# Side-chain swaps in a minibinder against a BLUF protein

The target is an Actinomycetes protein of the BLUF family, the sensors of blue light using FAD.

Target sequence: MRMEPGMTHSLMYSSAAAFALDDREVAALLADSRRRNAENGVTGMLVYIRVDDERCAFLQVLEGPEASVEQTYARIAGDELHTDLTVLSRGPVAQRRFAGWSMRFAALPGDDLLDASGRGDADPFQLLRDGAAMERVLAALGAE

Starting binder, 70 residues: RRKMTEEEYKERFEDLVNRLYATDDPKEQNKIIDEAIMLYYEYRRDGRQLSPETEDDFLDLVIEFLIYGR

Computed backbone of the complex, before any changes:
């Protein structure tokens, strides 16, 4: 059953990755995320940022029923993979941004994050705490 | 509810892969990948594991299409 506009909850967060993931680990993460989200009526996008060879980060939007989104975020916040979590926005939205995507995915080098944010001279980790900058990143990735 | 065998899993997975490579439509490709993910977790829902080789086949597909954007 389709959810009504205005009942959709949206949560955007960033985090530092406690460890870097190889391609198989990212693939497993994506498969599990898409499965869970499809089962719970959650849609969204995950951006995996490779700041350098050792440091990685996440930017993610989750959309859906409030209970499902908040339970999903609570699982993420309790997972060892995520540290230094920052909630960038949270609350009701008129419509889903990523309808049809159980989890859309992009991987970005840190320099591409800077370029997409419009803040090419900033430190990538500082930008991850800047909600307006991260909205620009998401818009640039979704413009296509 | 009867359990899907690994042989049945592999047969259904092969059918999905054949469908995936038969289409150039990115929307259809995304839908088929999600079907493959749901099939993978259908097999595993009782705590069972696929053989390592079969696991690799699934993860290689996800890598090719979701990470490298094929």
């Amino acid at each position: 059953m389709r959810m009504e506009p205005g009942m959709t909850h949206s949560l955007m967060y960033s985090s530092a990755a406690a460890f870097a993931l190889d391609d198989r680990e990212v693939a497993a993460l994506l498969a599990d995320s898409r499965r869970r989200n499809a089962e719970n009526g959650v849609t969204g996008m995950l951006v995996y940022i490779r700041v350098d060879d050792e440091r990685c980060a996440f930017l993610q939007v989750l959309e859906g029923p409030e209970a499902s989104v908040e339970q999903t975020y609570a699982r993420i916040a309790g997972d060892e993979l995520h540290t230094d979590l920052t909630v960038l926005s949270r609350g009701p939205v008129a419509q889903r941004r990523f309808a049809g995507w159980s989890m859309r995915f992009a991987a970005l080098p840190g320099d591409d994050l800077l370029d997409a944010s419009g803040r090419g001279d900033a430190d990538p980790f500082q930008l991850l705490r800047d909600g307006a900058a991260m909205e620009r990143v998401l818009a640039a990735l979704g413009a296509e | 509810r009867r359990k899907m065998t690994e042989e049945e899993y592999k047969e259904r997975f092969e059918d999905l892969v054949n469908r995936l490579y038969a289409t150039d439509d990115p929307k259809e490709q995304n839908k088929i990948i999600d079907e493959a993910i749901m099939l993978y977790y259908e097999y595993r829902r009782d705590g069972r594991q696929l053989s390592p080789e079969t696991e690799d086949d699934f993860l290689d597909l996800v890598i090719e299409f979701l990470i490298y954007g094929r």

The target site is a helical face running from D23 to E39, together with a neighboring stretch of loop and strand from G100 to F105. The binder meets it with helices 2 and 3. Every structure, and every gain, loss or tie described here, is a computational estimate rather than a measurement.

Each mutant is made from, and compared with, the best design so far, called the template. All swaps are in the binder, and residues of the other chain are marked as the target's.

## 1. N30R + L59I + I67F

What follows from one swap in helix 2 and two in helix 3?

Result: The combination is predicted to be deleterious. R30 stays against target W101 but trades the asparagine's hydrogen bond to target R34 for one to the backbone of target G100. I59 adds target A28, F67 shifts from target A27 to L30, and binder Y68 loses its hold on target D23. The lost hydrogen bonds may matter, but no swap can be singled out.

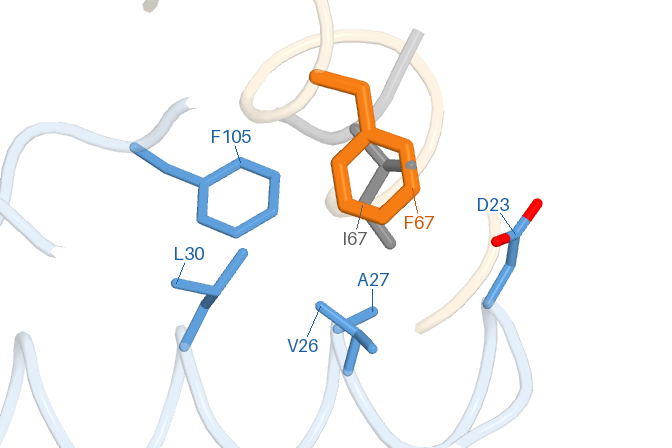
I67F beside target D23, V26, A27, L30 and F105, with the old side chain gray, the new one orange and target residues blue. Here and below, any dashes link polar atoms that lie close in one sampled model; the text goes by what most predictions agree on, which may be fewer bonds.

## 2. I63H

How does histidine compare with isoleucine in helix 3?

Result: Computed binding goes down sharply. I63 lies across target D23, R24 and A27. Histidine hydrogen-bonds to D23 but leaves the other two, while binder I67 and Y68 stop packing against D23. The new bond apparently cannot repay the lost nonpolar fit.

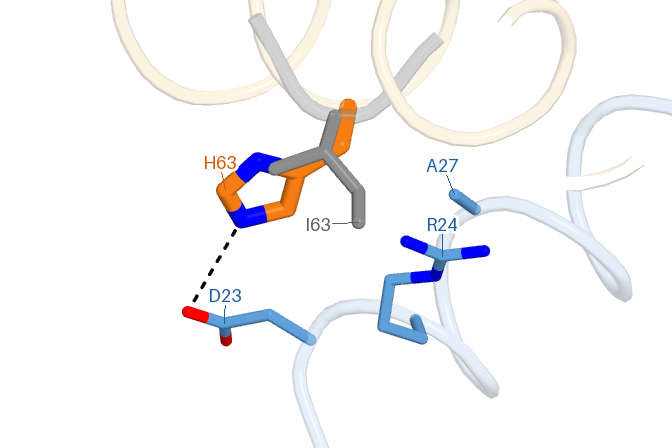
I63H with target D23, R24 and A27.

## 3. L59Q + L66I + Y68R

What do these three swaps along helix 3 do?

Result: Predicted affinity decreases. Q59 hydrogen-bonds to target R24 where leucine packed, and R68 replaces tyrosine's packing and hydrogen bond with a salt bridge to target D23. I66 keeps target L30 and R34 and adds F105. Exposed polar pairs compete with water, so they may be worth less than the packing they replace.

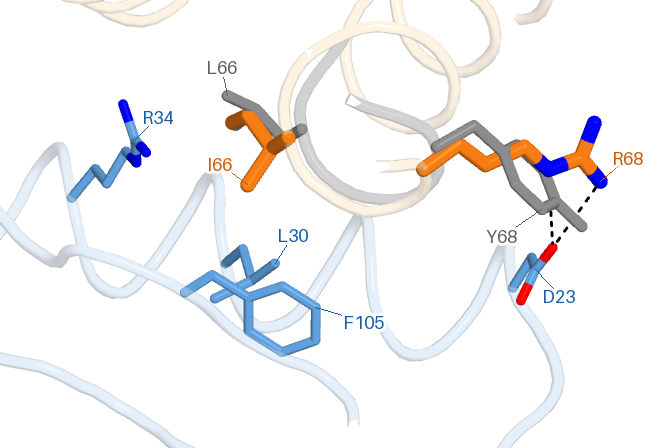
L66I and Y68R with target D23, L30, R34 and F105.

## 4. I37W

What happens with tryptophan at this helix 2 position?

Result: The swap is predicted to be strongly deleterious. I37 nestles among target A31, R34 and R35, whereas the mutant has no dependable placement on the target. The indole ring is probably too large for that space.

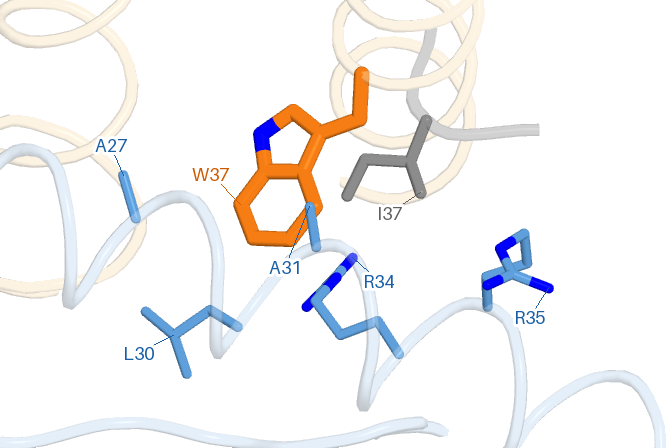
I37W with target A27, L30, A31, R34 and R35.

## 5. F58W

How does a larger aromatic ring fare in helix 3?

Result: Computed binding goes down. W58 meets only target A31, as phenylalanine does, and binder I37 loses contact with target R35. The added bulk seems to disturb nearby packing without finding a new partner.

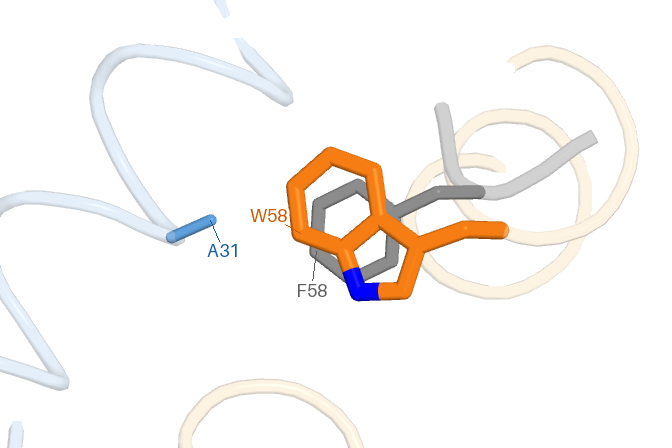
F58W beside target A31.

## 6. L59F

What is the effect of exchanging this helix 3 leucine for phenylalanine?

Result: Predicted affinity increases, and the mutant becomes the template. Leucine reaches only target R24, while the ring also covers target A27 and A28, although binder I63 gives up R24. Small alanine side chains plausibly leave a flat surface on which a ring can lie.

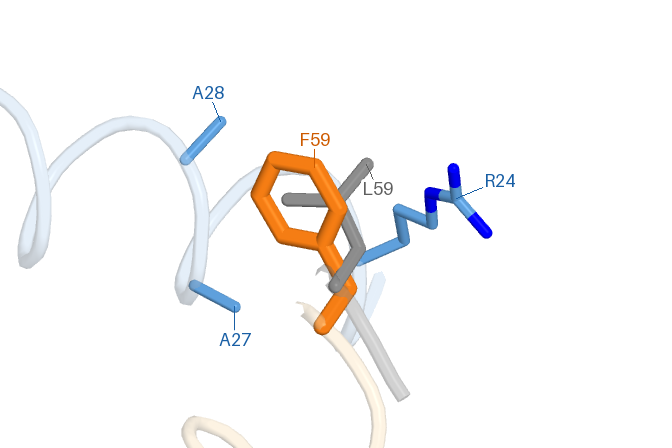
L59F with target R24, A27 and A28.

## 7. D34Y + M38E + D56Y

What comes of replacing two aspartates and a methionine?

Result: Computed binding goes down steeply. In the template, D34 forms a salt bridge with target R34 and a hydrogen bond with target S102, M38 rests against target R35, and D56 pairs with target R24. The mutant's position on the target is uncertain. Removing both salt bridges could contribute, but the effects cannot be separated.

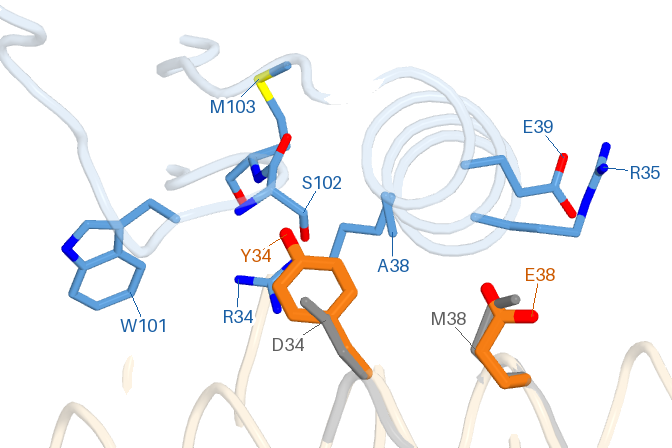
D34Y and M38E, overlaid on the template's pose, near target R34, R35, E39 and S102.

## 8. I67V

What does removing one methyl group near the end of helix 3 do?

Result: The swap is predicted to be neutral, and the template is unchanged. Valine keeps target V26 and A27 but no longer reaches D23 or F105. Binder I63 regains target R24, and binder Y41 loses a hydrogen bond to the backbone of target D32. The isoleucine's extra reach appears dispensable.

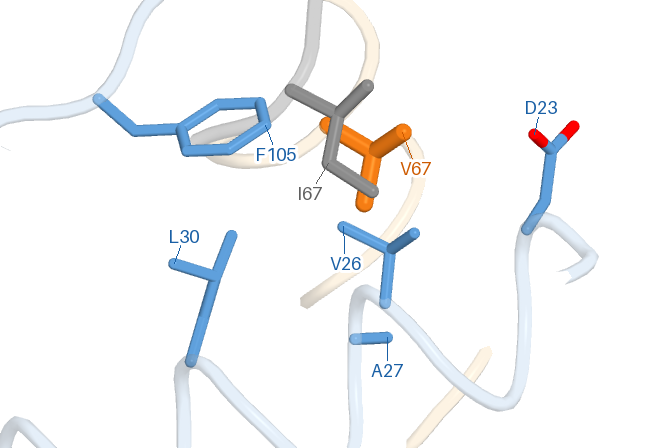
I67V with target D23, V26, A27, L30 and F105.

## 9. I37S + E55F + L66E

How does the binder respond to these swaps across both helices?

Result: Predicted affinity decreases greatly. No reliable arrangement of the complex emerges. E55 only grazes target R24 in the template, whereas I37 and L66 pack around target L30, A31, R34 and R35. Making those two polar is a likely cause, though neither swap is tested alone.

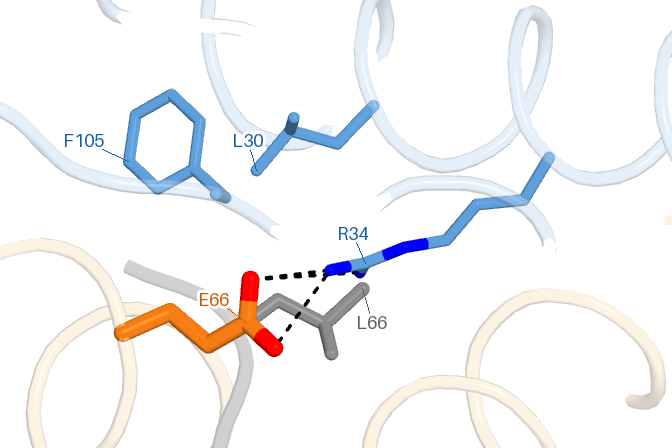
L66E with target L30, R34 and F105.

## 10. D56Y + V62I + Y68K

What happens when helix 3 takes this set of swaps?

Result: Computed binding is essentially unchanged, so the template stays. Y56 gives up the salt bridge to target R24, I62 meets target A27 as valine does, and K68 only brushes target D23, without the tyrosine's hydrogen bond. Those polar contacts seem optional, unless I62 compensates. This suggests D56Y alone does not explain mutant 7.

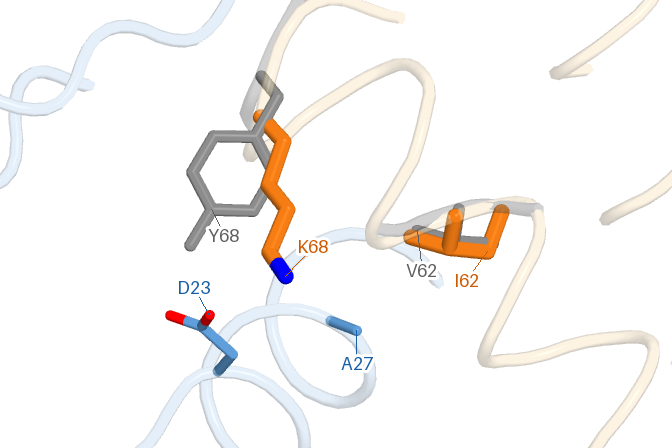
V62I and Y68K with target D23 and A27.

## 11. F59T

How does threonine compare with the ring at position 59?

Result: The change is predicted to be neutral, and F59 is retained. Threonine keeps target R24 but loses A27 and A28. Meanwhile, binder D60 forms a salt bridge with that arginine and binder I63 packs against it again. These gains may offset the loss, so a ring is not the only workable choice.

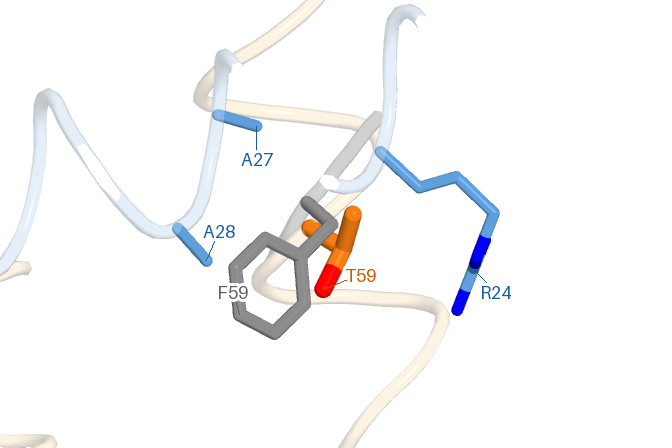
F59T with target R24, A27 and A28.

## 12. F59D + I63N + L66Q

What do three polar side chains in helix 3 do?

Result: Together they are predicted to be highly deleterious. The original residues form a nonpolar strip running from target D23 and R24 past A27 and A28 to L30 and R34. Without it, the binder's placement is unresolved, probably because polar groups are costly to bury against this surface.

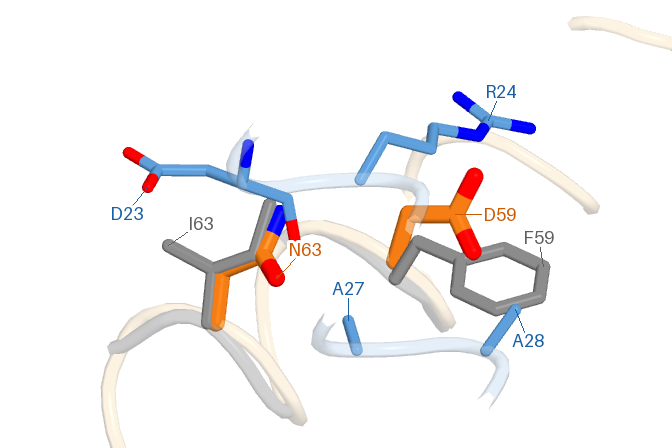
F59D and I63N, superposed on the template's pose, with target D23, R24, A27 and A28.

## 13. Y41F + F58E + I63V

What follows from trimming two side chains and making a third acidic?

Result: Computed binding goes down by a wide margin. The mutant cannot be placed with confidence. Y41F removes the hydroxyl available to the backbone of target D32, F58E replaces a ring against target A31 with a charge, and I63V shortens a side chain lying on target D23 and A27. The charge is a plausible culprit, but it is not isolated.

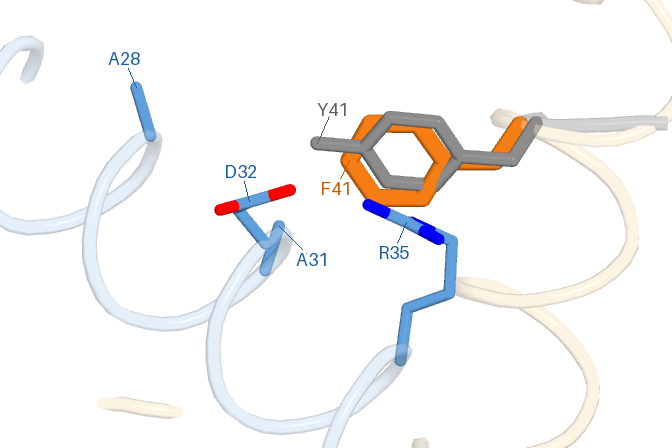
Y41F, laid onto the template's pose, with target A28, A31, D32 and R35.

## 14. N30M + L66Q + Y68T

How do these swaps in helices 2 and 3 turn out?

Result: Predicted affinity decreases sharply. M30 still touches target W101 but cannot make the asparagine's hydrogen bonds to target R34 and the G100 backbone. Q66 keeps target L30 and R34, adding a hydrogen bond to the latter, while T68 hardly reaches target D23. Losing the N30 bonds and placing an amide against target L30 may both hurt.

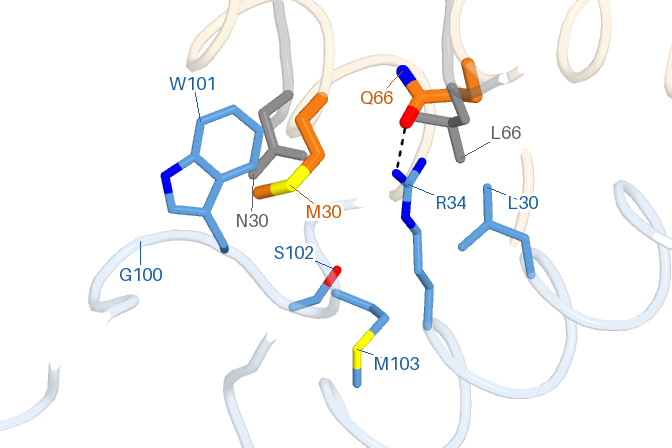
N30M and L66Q with target L30, R34, G100 and W101.

## 15. P26I + L66V + I67V

What is the effect of three beta-branched replacements?

Result: The set is predicted to be beneficial and becomes the template. P26 has no lasting contact with the target, whereas I26 reaches target W101. V66 preserves packing with target L30 and R34, and V67 keeps target V26 and A27 while releasing D23 and F105. Since I67V alone is neutral, the new tryptophan contact is an attractive explanation, but L66V or the combination could be responsible.

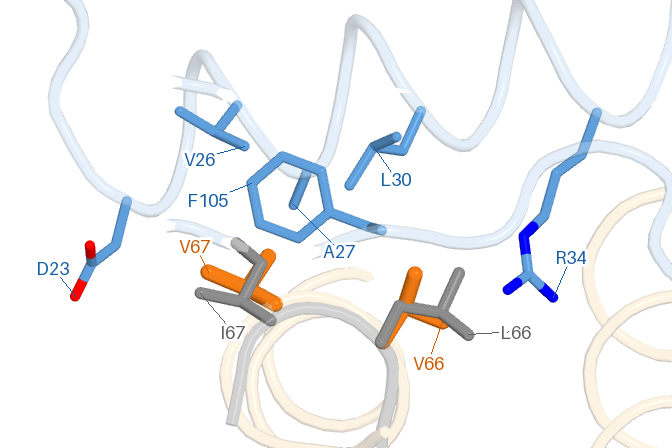
L66V and I67V with target V26, A27, L30, R34 and F105.

## 16. R70A

What happens when the C-terminal arginine becomes alanine?

Result: Computed binding holds steady, and the template keeps R70. This loop residue only skims target W101 and R104, and alanine makes no persistent contact, so there is probably little to lose.

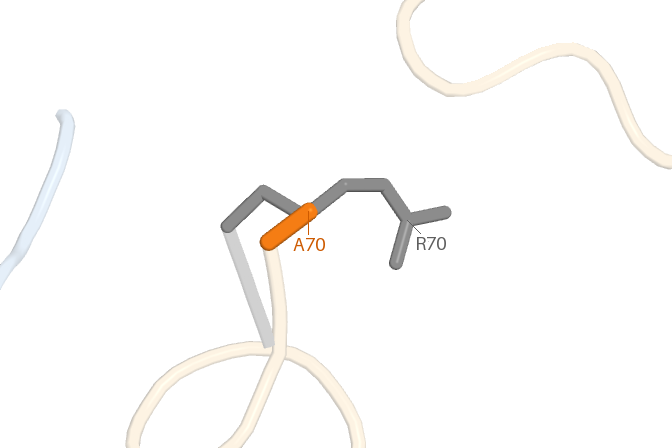
R70A, with no target residue close enough to be drawn.

## 17. D34H

How does histidine compare with aspartate in helix 2?

Result: Predicted affinity decreases. The salt bridge to target R34 and hydrogen bond to target S102 give way to glancing contacts with those residues and target A38. Binder I37 also loses target R35. A mostly uncharged imidazole is presumably a poorer partner for arginine than a carboxylate is.

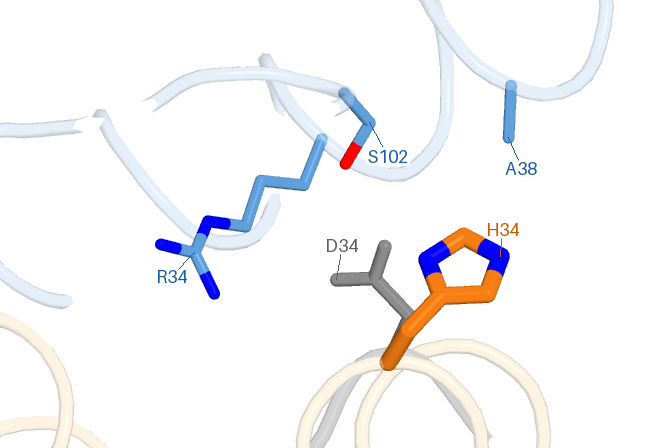
D34H with target R34, A38 and S102.

## 18. I33Y

What does tyrosine do at the preceding position in helix 2?

Result: The swap is predicted to be deleterious. Both side chains are only marginally in contact with target R34, so the effect looks indirect. Binder F65 takes over target L30 and R34 from binder V66, binder D34 gains packing with R34, and binder Y41 loses its hydrogen bond to target D32. The larger ring may rearrange the binder's helices.

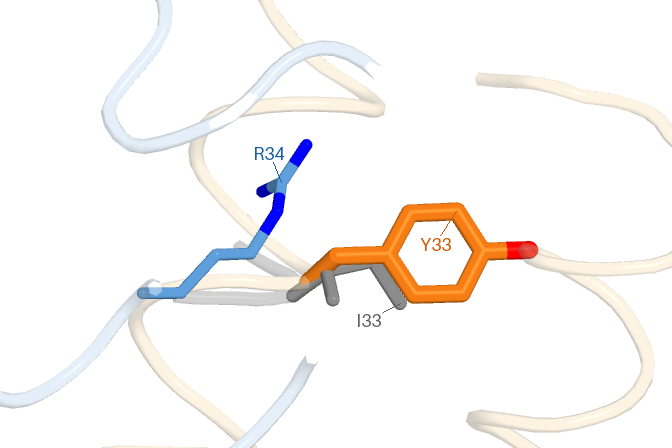
I33Y beside target R34.

## What this target wants from a binder

The best design is mutant 15, carrying P26I + L59F + L66V + I67V. Its modelled interface is confident, and its predicted affinity is far higher than that of the starting binder.

Final sequence: RRKMTEEEYKERFEDLVNRLYATDDIKEQNKIIDEAIMLYYEYRRDGRQLSPETEDDFFDLVIEFVVYGR

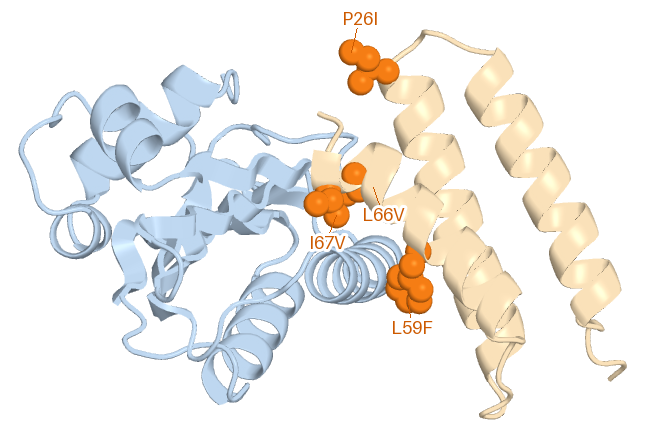
The whole final complex, with the target pale blue, the binder pale orange and side chains that differ from the start as orange spheres.

The predictions favor a closely fitting nonpolar surface over target V26, A27, A28, L30 and A31 and the stems of the nearby arginines. Binder I37, F58, V62 and I63 supply much of it, with Y41 and M38 covering target R35. Phenylalanine at 59 is favored over leucine, though threonine does about as well as the ring. Valine suffices at 66 and 67, and isoleucine at 26 extends the interface to target W101.

Among polar contacts, the predictions favor an acidic residue at 34 facing target R34 and S102. They also support keeping N30, though it is only changed alongside other swaps. The contacts of binder D56 and Y68 look more negotiable, and R70 adds little.

The models disfavor large rings at 33 and 37, tryptophan at 58 and histidine at 34 or 63. Every combination that makes 37, 58, 63 or 66 polar also lowers computed binding, even where a new hydrogen bond forms.